Substitutions in a nanobody against a plasmid stabilization protein

The target, a plasmid stabilization system protein from Methanomicrobiales, or possibly one domain of it: MFNILIEKRAEKFLKKLPIKSRRIIVEKILELKNNPFPGENKEKIFCPKPPEVYRLHISRSYTVFYIINIDDHLVKIEKIITIEGAHKDYSRR

The starting nanobody: DVQLQESGGGSVQAGGSLTLSCTASGLDASFYIMGWYRQAPGKERELIATITSGGSTTYKDSVQGRFIITRDNTGDNTKSTVTLQMNRLKPEDTAVYYCNTEDVISNKQTWGQGTRVTVSS

Structure prediction before any mutation:
């Protein structure tokens, strides 16, 4: 079972959401404790250098980006975006 | 600062039932896993049951099927009440039961003051 770490940018995103949406997303994130690896709604994103990044699709509305540290049994939640926000990704800032 | 208010407990004969309640406030309930631990004299504190804000539960094997954890969050998400229904109680269930919250973001835990449960044979 993995521990979850929610990065500040993801935390801020969650706190701006309506309560119902926030509960749904947090519940889906907590499911990563049991299995963070690729499957339905979960996929690895190609990265030329480590660490490998994964994404979790939630309710066709949100995408959660995360990193798996197997040795530490840790899933780090890096960023959450809406589908609309995927076209306006400013993660370089 | 999370505040916990526990209630319930007491003494009952084997085979009886008791209900524990715990209300957490001063939190965003979406980010907290809640549950109960118990500690009998001379033993280590052990996890009994947990419940997420979304309602997913876990149980220690020895209480599975006898104990039922439920959770109700207020509409503004600032309070959460967790209830542990303890059925078919055995003398081995005698312990102090502690309400617990775990912050998913920080992994910090907050503990209640403890509620004594005594089961007589």
């Amino acid at each position: 079972m993995f521990n979850i770490l929610i990065e500040k940018r993801a935390e801020k995103f969650l706190k701006k959401l309506p309560i119902k949406s926030r509960r749904i997303i947090v519940e889906k994130i907590l499911e990563l404790k049991n299995n963070p690896f690729p499957g339905e709604n979960k996929e690895k994103i190609f990265c030329p250098k480590p660490p490998e990044v994964y994404r979790l699709h939630i309710s066709r509305s949100y995408t959660v980006f995360y990193i798996i540290n197997i040795d530490d049994h840790l899933v780090k939640i890096e960023k959450i975006i809406t589908i609309e926000g995927a076209h306006k990704d400013y993660s370089r800032r | 600062d999370v505040q916990l208010q526990e209630s319930g407990g007491g003494s009952v004969q084997a085979g009886g039932s008791l209900t524990l309640s715990c209300t957490a406030s001063g939190l965003d309930a979406s980010f907290y896993i809640m549950g109960w631990y118990r500690q009998a004299p001379g033993k280590e504190r052990e996890l009994i049951a947990t419940i997420t804000s979304g309602g997913s539960t876990t149980y220690k094997d020895s209480v599975q099927g006898r104990f039922i954890i439920t959770r109700d969050n207020t509409g503004d998400n600032t309070k959460s009440t967790v209830t542990l229904q303890m059925n078919r109680l055995k003398p081995e269930d005698t312990a102090v039961y502690y309400c617990n919250t775990e912050d998913v973001i920080s992994n910090k835990q907050t503990w209640g003051q403890g509620t004594r449960v005594t089961v007589s044979s």

The site comprises target residues E11, L14, K15, I19, R22, R23, V26, E27 and L30 in helices, and I4 and I6 in strand structure. Both chains are numbered sequentially, without an antibody scheme. Every structure and outcome here is a computed prediction, and none comes from an experiment. Each step modifies the current lead, the best design so far, and is compared with it.

1. What does D28V do in CDR1, where D28 forms a salt bridge with target R22? It is predicted to be severely damaging. No reliable binding arrangement emerges, probably because valine cannot pair with arginine's positive charge.

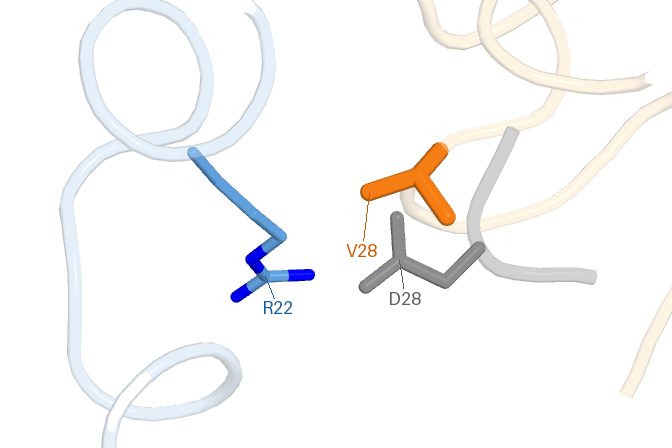
D28V near target R22, with the old side chain gray, the new one orange and target residues blue. Dashes in these pictures mark polar contacts in a single prediction; only those that persist from model to model count as bonds in the text.

2. How does F31W fare in CDR1, where F31 lies against target L14, K15, R22 and V26? The substitution is predicted to be damaging. Tryptophan reaches the same residues, while binder S30 trades packing against R22 for a hydrogen bond. The larger ring may fit this surface less well.

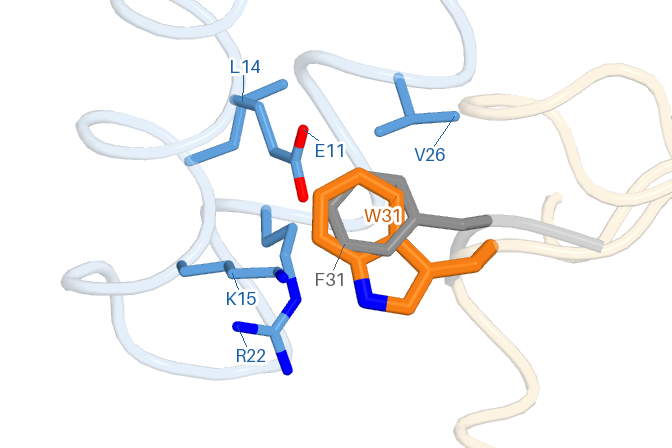
F31W among target E11, L14, K15, R22 and V26.

3. What comes of V104I in CDR3, where V104 rests on target L30? This is predicted to be tolerated, with essentially no change. Isoleucine also reaches target I6 and V26, so extra hydrophobic contact need not bring a gain. The current lead keeps valine.

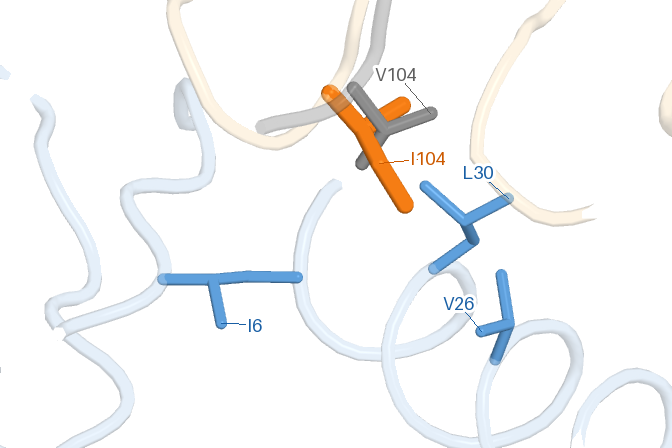
V104I beside target I6, V26 and L30.

4. What happens with I33M in CDR1 plus G55L and S56H in CDR2? I33 contacts target L30, G55 grazes target E27, and S56 hydrogen-bonds to E27. Together they are predicted to be damaging. M33 still meets L30, but L55 and H56 only brush E27, and binder I105 leaves target I6. The lost hydrogen bond may contribute, though no substitution is isolated.

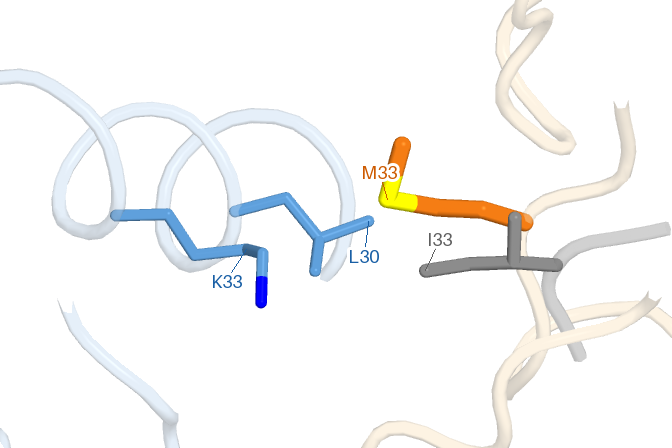
I33M near target L30 and K33.

5. What is the effect of N107E in CDR3, where N107 only skims target I4? Heavy damage is predicted, and the complex cannot be modelled with confidence. So faint a contact does not explain this, although a longer, charged side chain may sit poorly beside the strand.

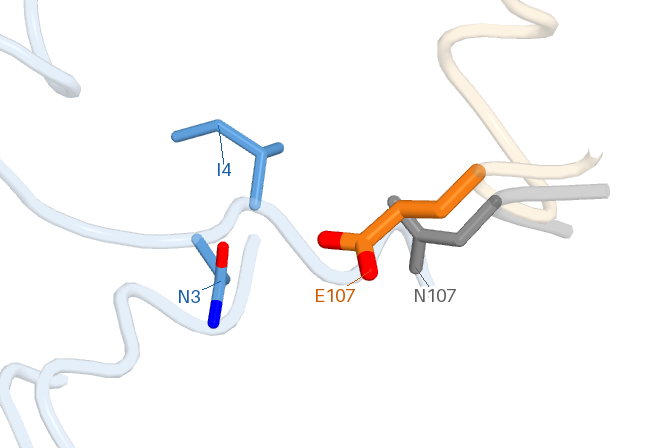
N107E next to target N3 and I4.

6. How do S30E, I33R and I105Y work together? S30 in CDR1 touches target R22, I33 meets target L30, and I105 in CDR3 lies against target I6 and E11. The combination is predicted to be very damaging, leaving no dependable model of the complex. New charge and bulk near hydrophobic surface are plausible causes, but cannot be separated here.

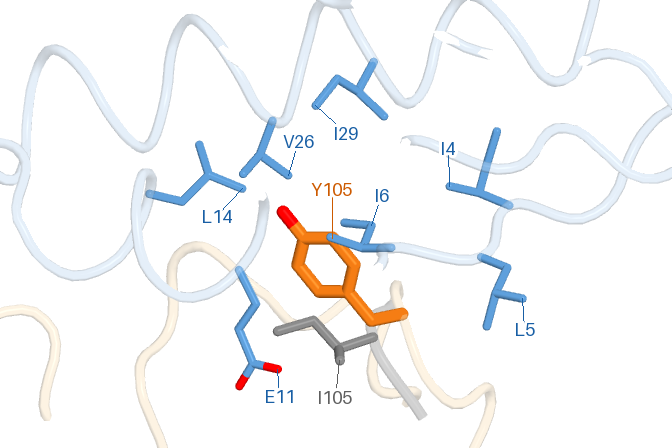
I105Y laid onto the earlier design's pose, with target residues including I6, E11 and L14.

7. What about D28Y, replacing the aspartate paired with target R22? This is predicted to be strongly damaging, and the nanobody finds no convincing placement. Valine and tyrosine differ greatly in shape but are both uncharged, which points to the missing salt bridge.

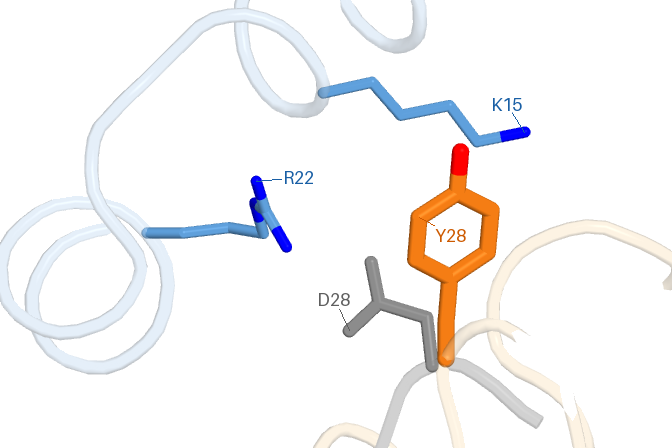
D28Y laid onto the earlier design's pose, near target K15 and R22.

8. What follows from S53A in CDR2, where S53 has a glancing contact with target R23? It is predicted to be advantageous and joins the current lead. Alanine makes no consistent target contact, so the contacts leave the gain unexplained.

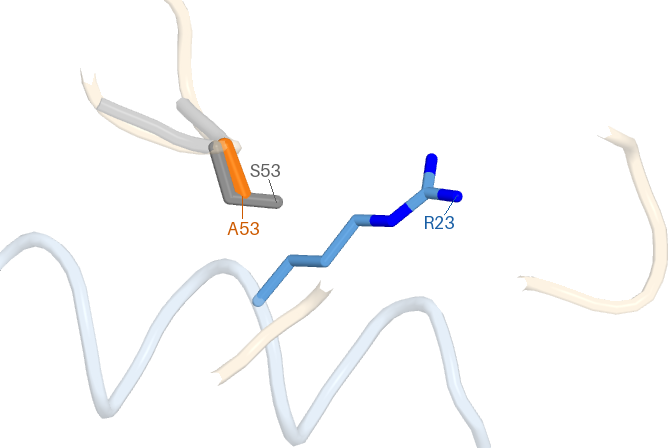
S53A beside target R23.

9. What results from S56H, V104W and I105L? S56 hydrogen-bonds to target E27, V104 touches target L30, and I105 contacts target I6 and E11. The set is predicted to be highly damaging, with no trustworthy complex. Tryptophan may crowd the site, or the serine's bond may be missed, but the blame cannot be assigned.

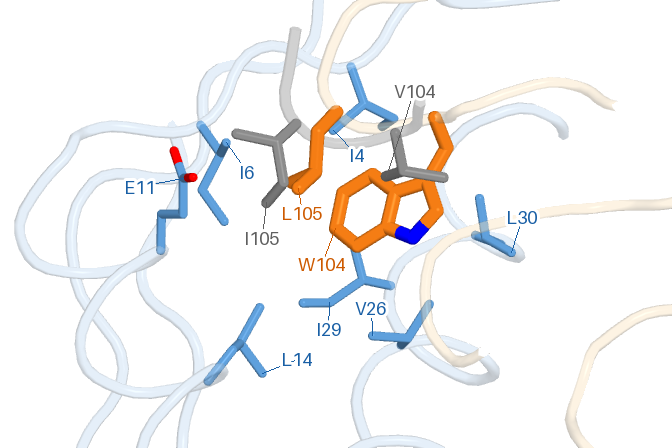
V104W and I105L with target residues including I6, E11, V26 and L30.

10. How does the design respond to G54T, G55V and I105F? Both CDR2 glycines lightly touch target E27, and I105 sits against target I6 and E11. The prediction is that the trio is damaging. T54 meets target R23 and hydrogen-bonds to E27, V55 has no stable contact, and F105 adds target L14. Binder T52, A53 and V104 also gain packing. Added contacts do not explain the decline; replacing flexible glycines might strain the loop.

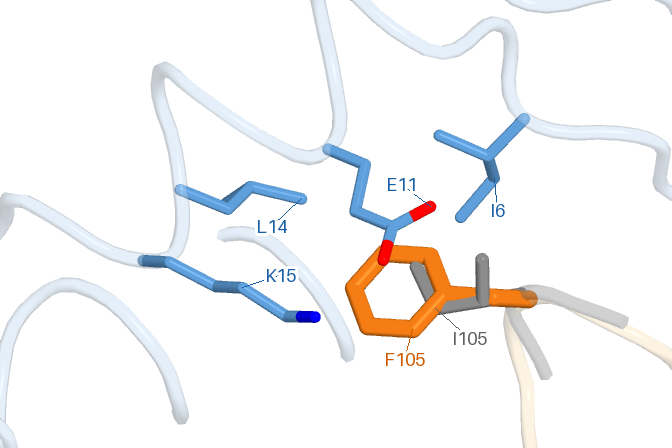
I105F among target I6, E11, L14 and K15.

11. What does S30V do, given that S30 leans on target R22? The substitution is predicted to be advantageous, and the current lead takes it up. Valine spans target R22, R23 and V26, although framework N73 loses its contact with R23 and framework N77 its hydrogen bond to it. A compact hydrophobic group likely suits V26 and the arginines' hydrocarbon stems.

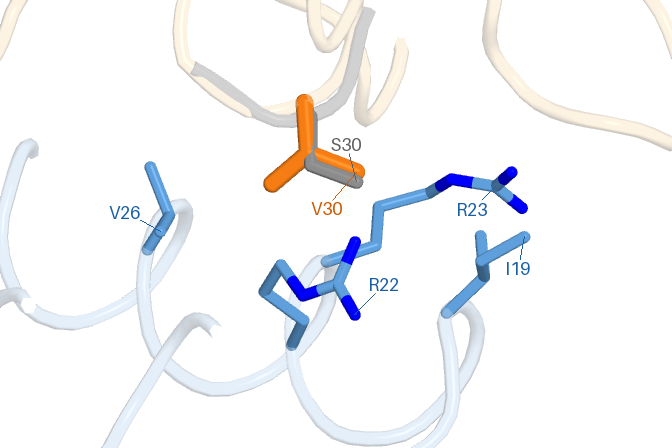
S30V near target I19, R22, R23 and V26.

12. What happens when V30I, S56M and V104I are combined? V30 contacts target R22, R23 and V26, S56 bonds to target E27, and V104 meets target L30. A large loss is predicted from this damaging set. I30 keeps valine's partners, M56 exchanges the hydrogen bond for contact with L30, I104 adds target I6, and framework N77 leaves target I19. Since V104I alone was tolerated earlier, suspicion falls on the other substitutions.

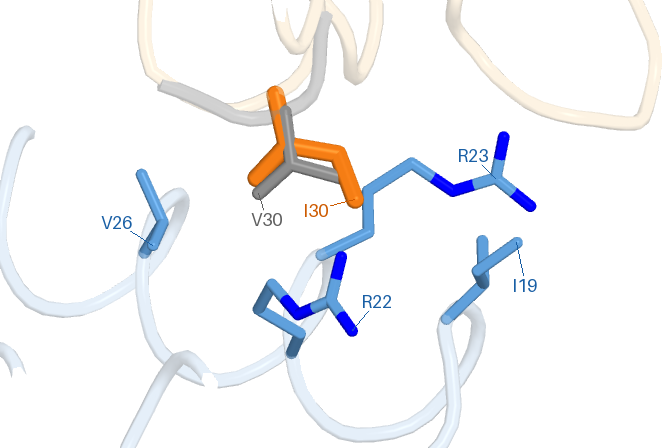
V30I near target I19, R22, R23 and V26.

13. How do V30Y, A53D and G54W fare? V30 lies against target R22, R23 and V26, A53 grazes R23, and G54's backbone hydrogen-bonds to target E27. They are predicted to be severely damaging, and no credible binding geometry appears. Large rings may not fit here, and aspartate could repel E27.

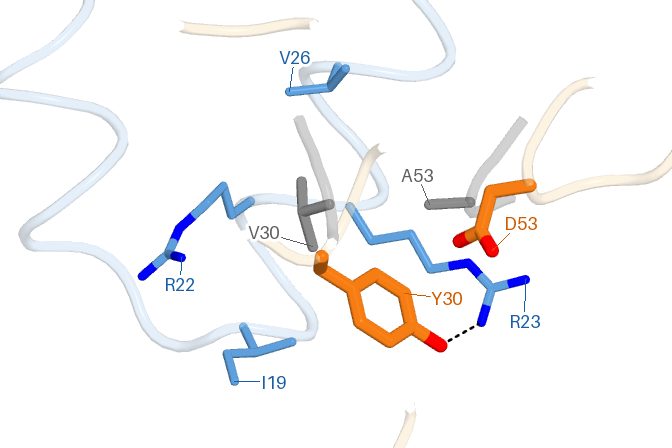
V30Y and A53D with target I19, R22, R23 and V26.

14. What does I105Y do alone, where isoleucine contacts target I6 and E11? It is predicted to be very damaging. Tyrosine retains both partners and adds a hydrogen bond between its backbone and that of I6, while binder V104 gains target V26. These contacts do not account for the loss, though the ring may be an awkward shape here.

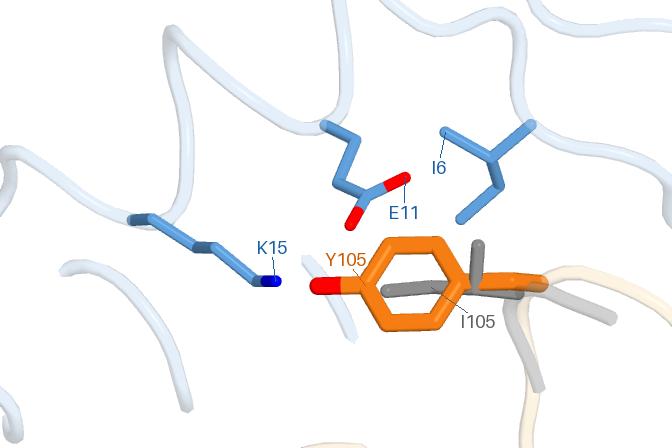
I105Y beside target I6, E11 and K15.

15. What comes of A53S, E102F and I105L? A53 skims target R23, E102 in CDR3 has no lasting target contact, and I105 touches target I6 and E11. This combination is predicted to be advantageous and becomes the current lead. The restored S53 and framework N77 both hydrogen-bond to R23, L105 keeps isoleucine's partners, and F102 makes no consistent contact. The hydrogen bonds may help, but alanine was favored earlier, and no single substitution can be credited.

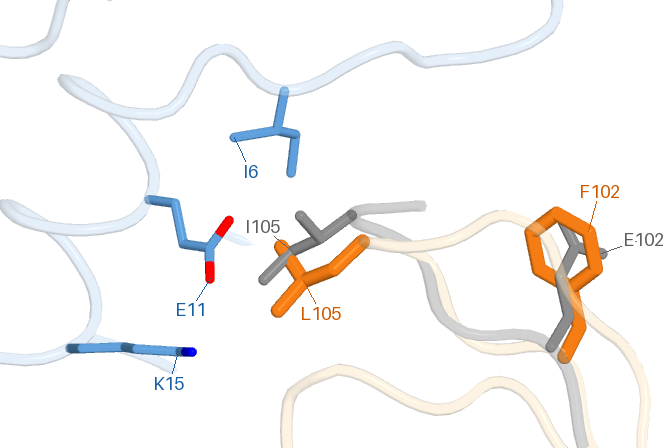
I105L and E102F with target I6, E11 and K15.

16. What is the effect of L105D, where leucine rests against target I6 and E11? It is predicted to be severely damaging. The nanobody binds in a different modelled pose, with D105 making no stable contact. Aspartate probably suits neither hydrophobic I6 nor negatively charged E11.

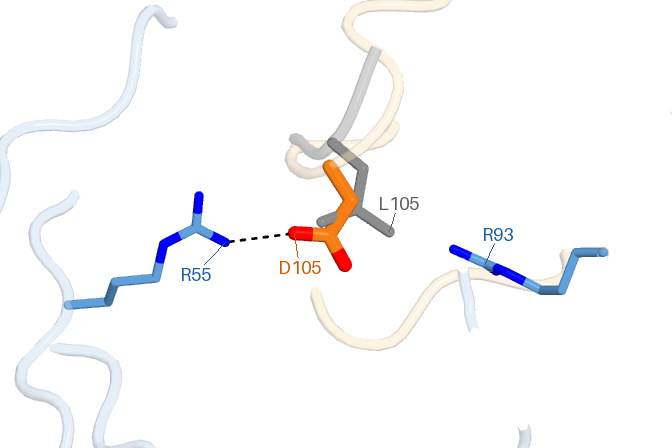
L105D with the old binder laid onto the new pose, near target R55 and R93.

The best design comes from step 15 and differs from the start by S30V, E102F and I105L. It is predicted to bind far better, with a confidently modelled interface.

Its sequence: DVQLQESGGGSVQAGGSLTLSCTASGLDAVFYIMGWYRQAPGKERELIATITSGGSTTYKDSVQGRFIITRDNTGDNTKSTVTLQMNRLKPEDTAVYYCNTFDVLSNKQTWGQGTRVTVSS

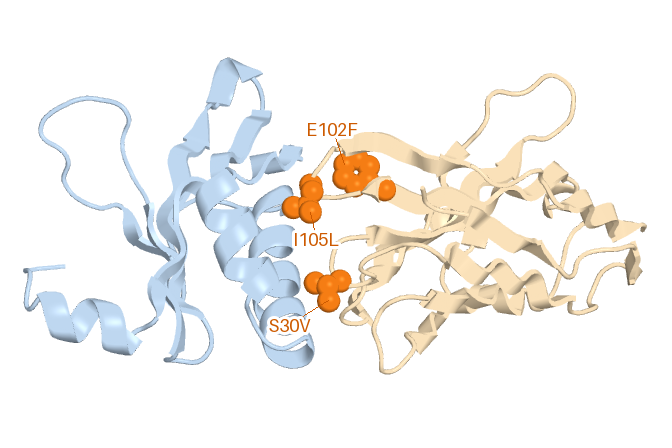
The whole final complex, with the target pale blue, the binder pale orange and side chains that differ from the start as orange spheres.

What does this target want from a binder? The predictions favor aspartate at binder position 28, paired with target R22, beside valine at 30 and phenylalanine at 31 covering the helical surface around target V26. Binder I33 and valine or isoleucine at 104 cover target L30. Position 105 favors a branched aliphatic side chain, leucine or isoleucine, against target I6 and E11.

Around these, the favored design keeps small CDR2 residues: T52, S56 and the G54 backbone hydrogen-bond to target E27, while position 53 accepts serine or alanine. Framework N77 contacts target I19 and R23, and binder N107 bonds to the backbone of target I4. The role of binder F102 remains unresolved.

The predictions argue against removing the charge at binder position 28, tryptophan at 31, tyrosine or aspartate at 105, and glutamate at 107. Larger residues at 54 to 56 also look unfavorable, though they appear only in combinations. Additional contacts alone are no guide to better predicted binding.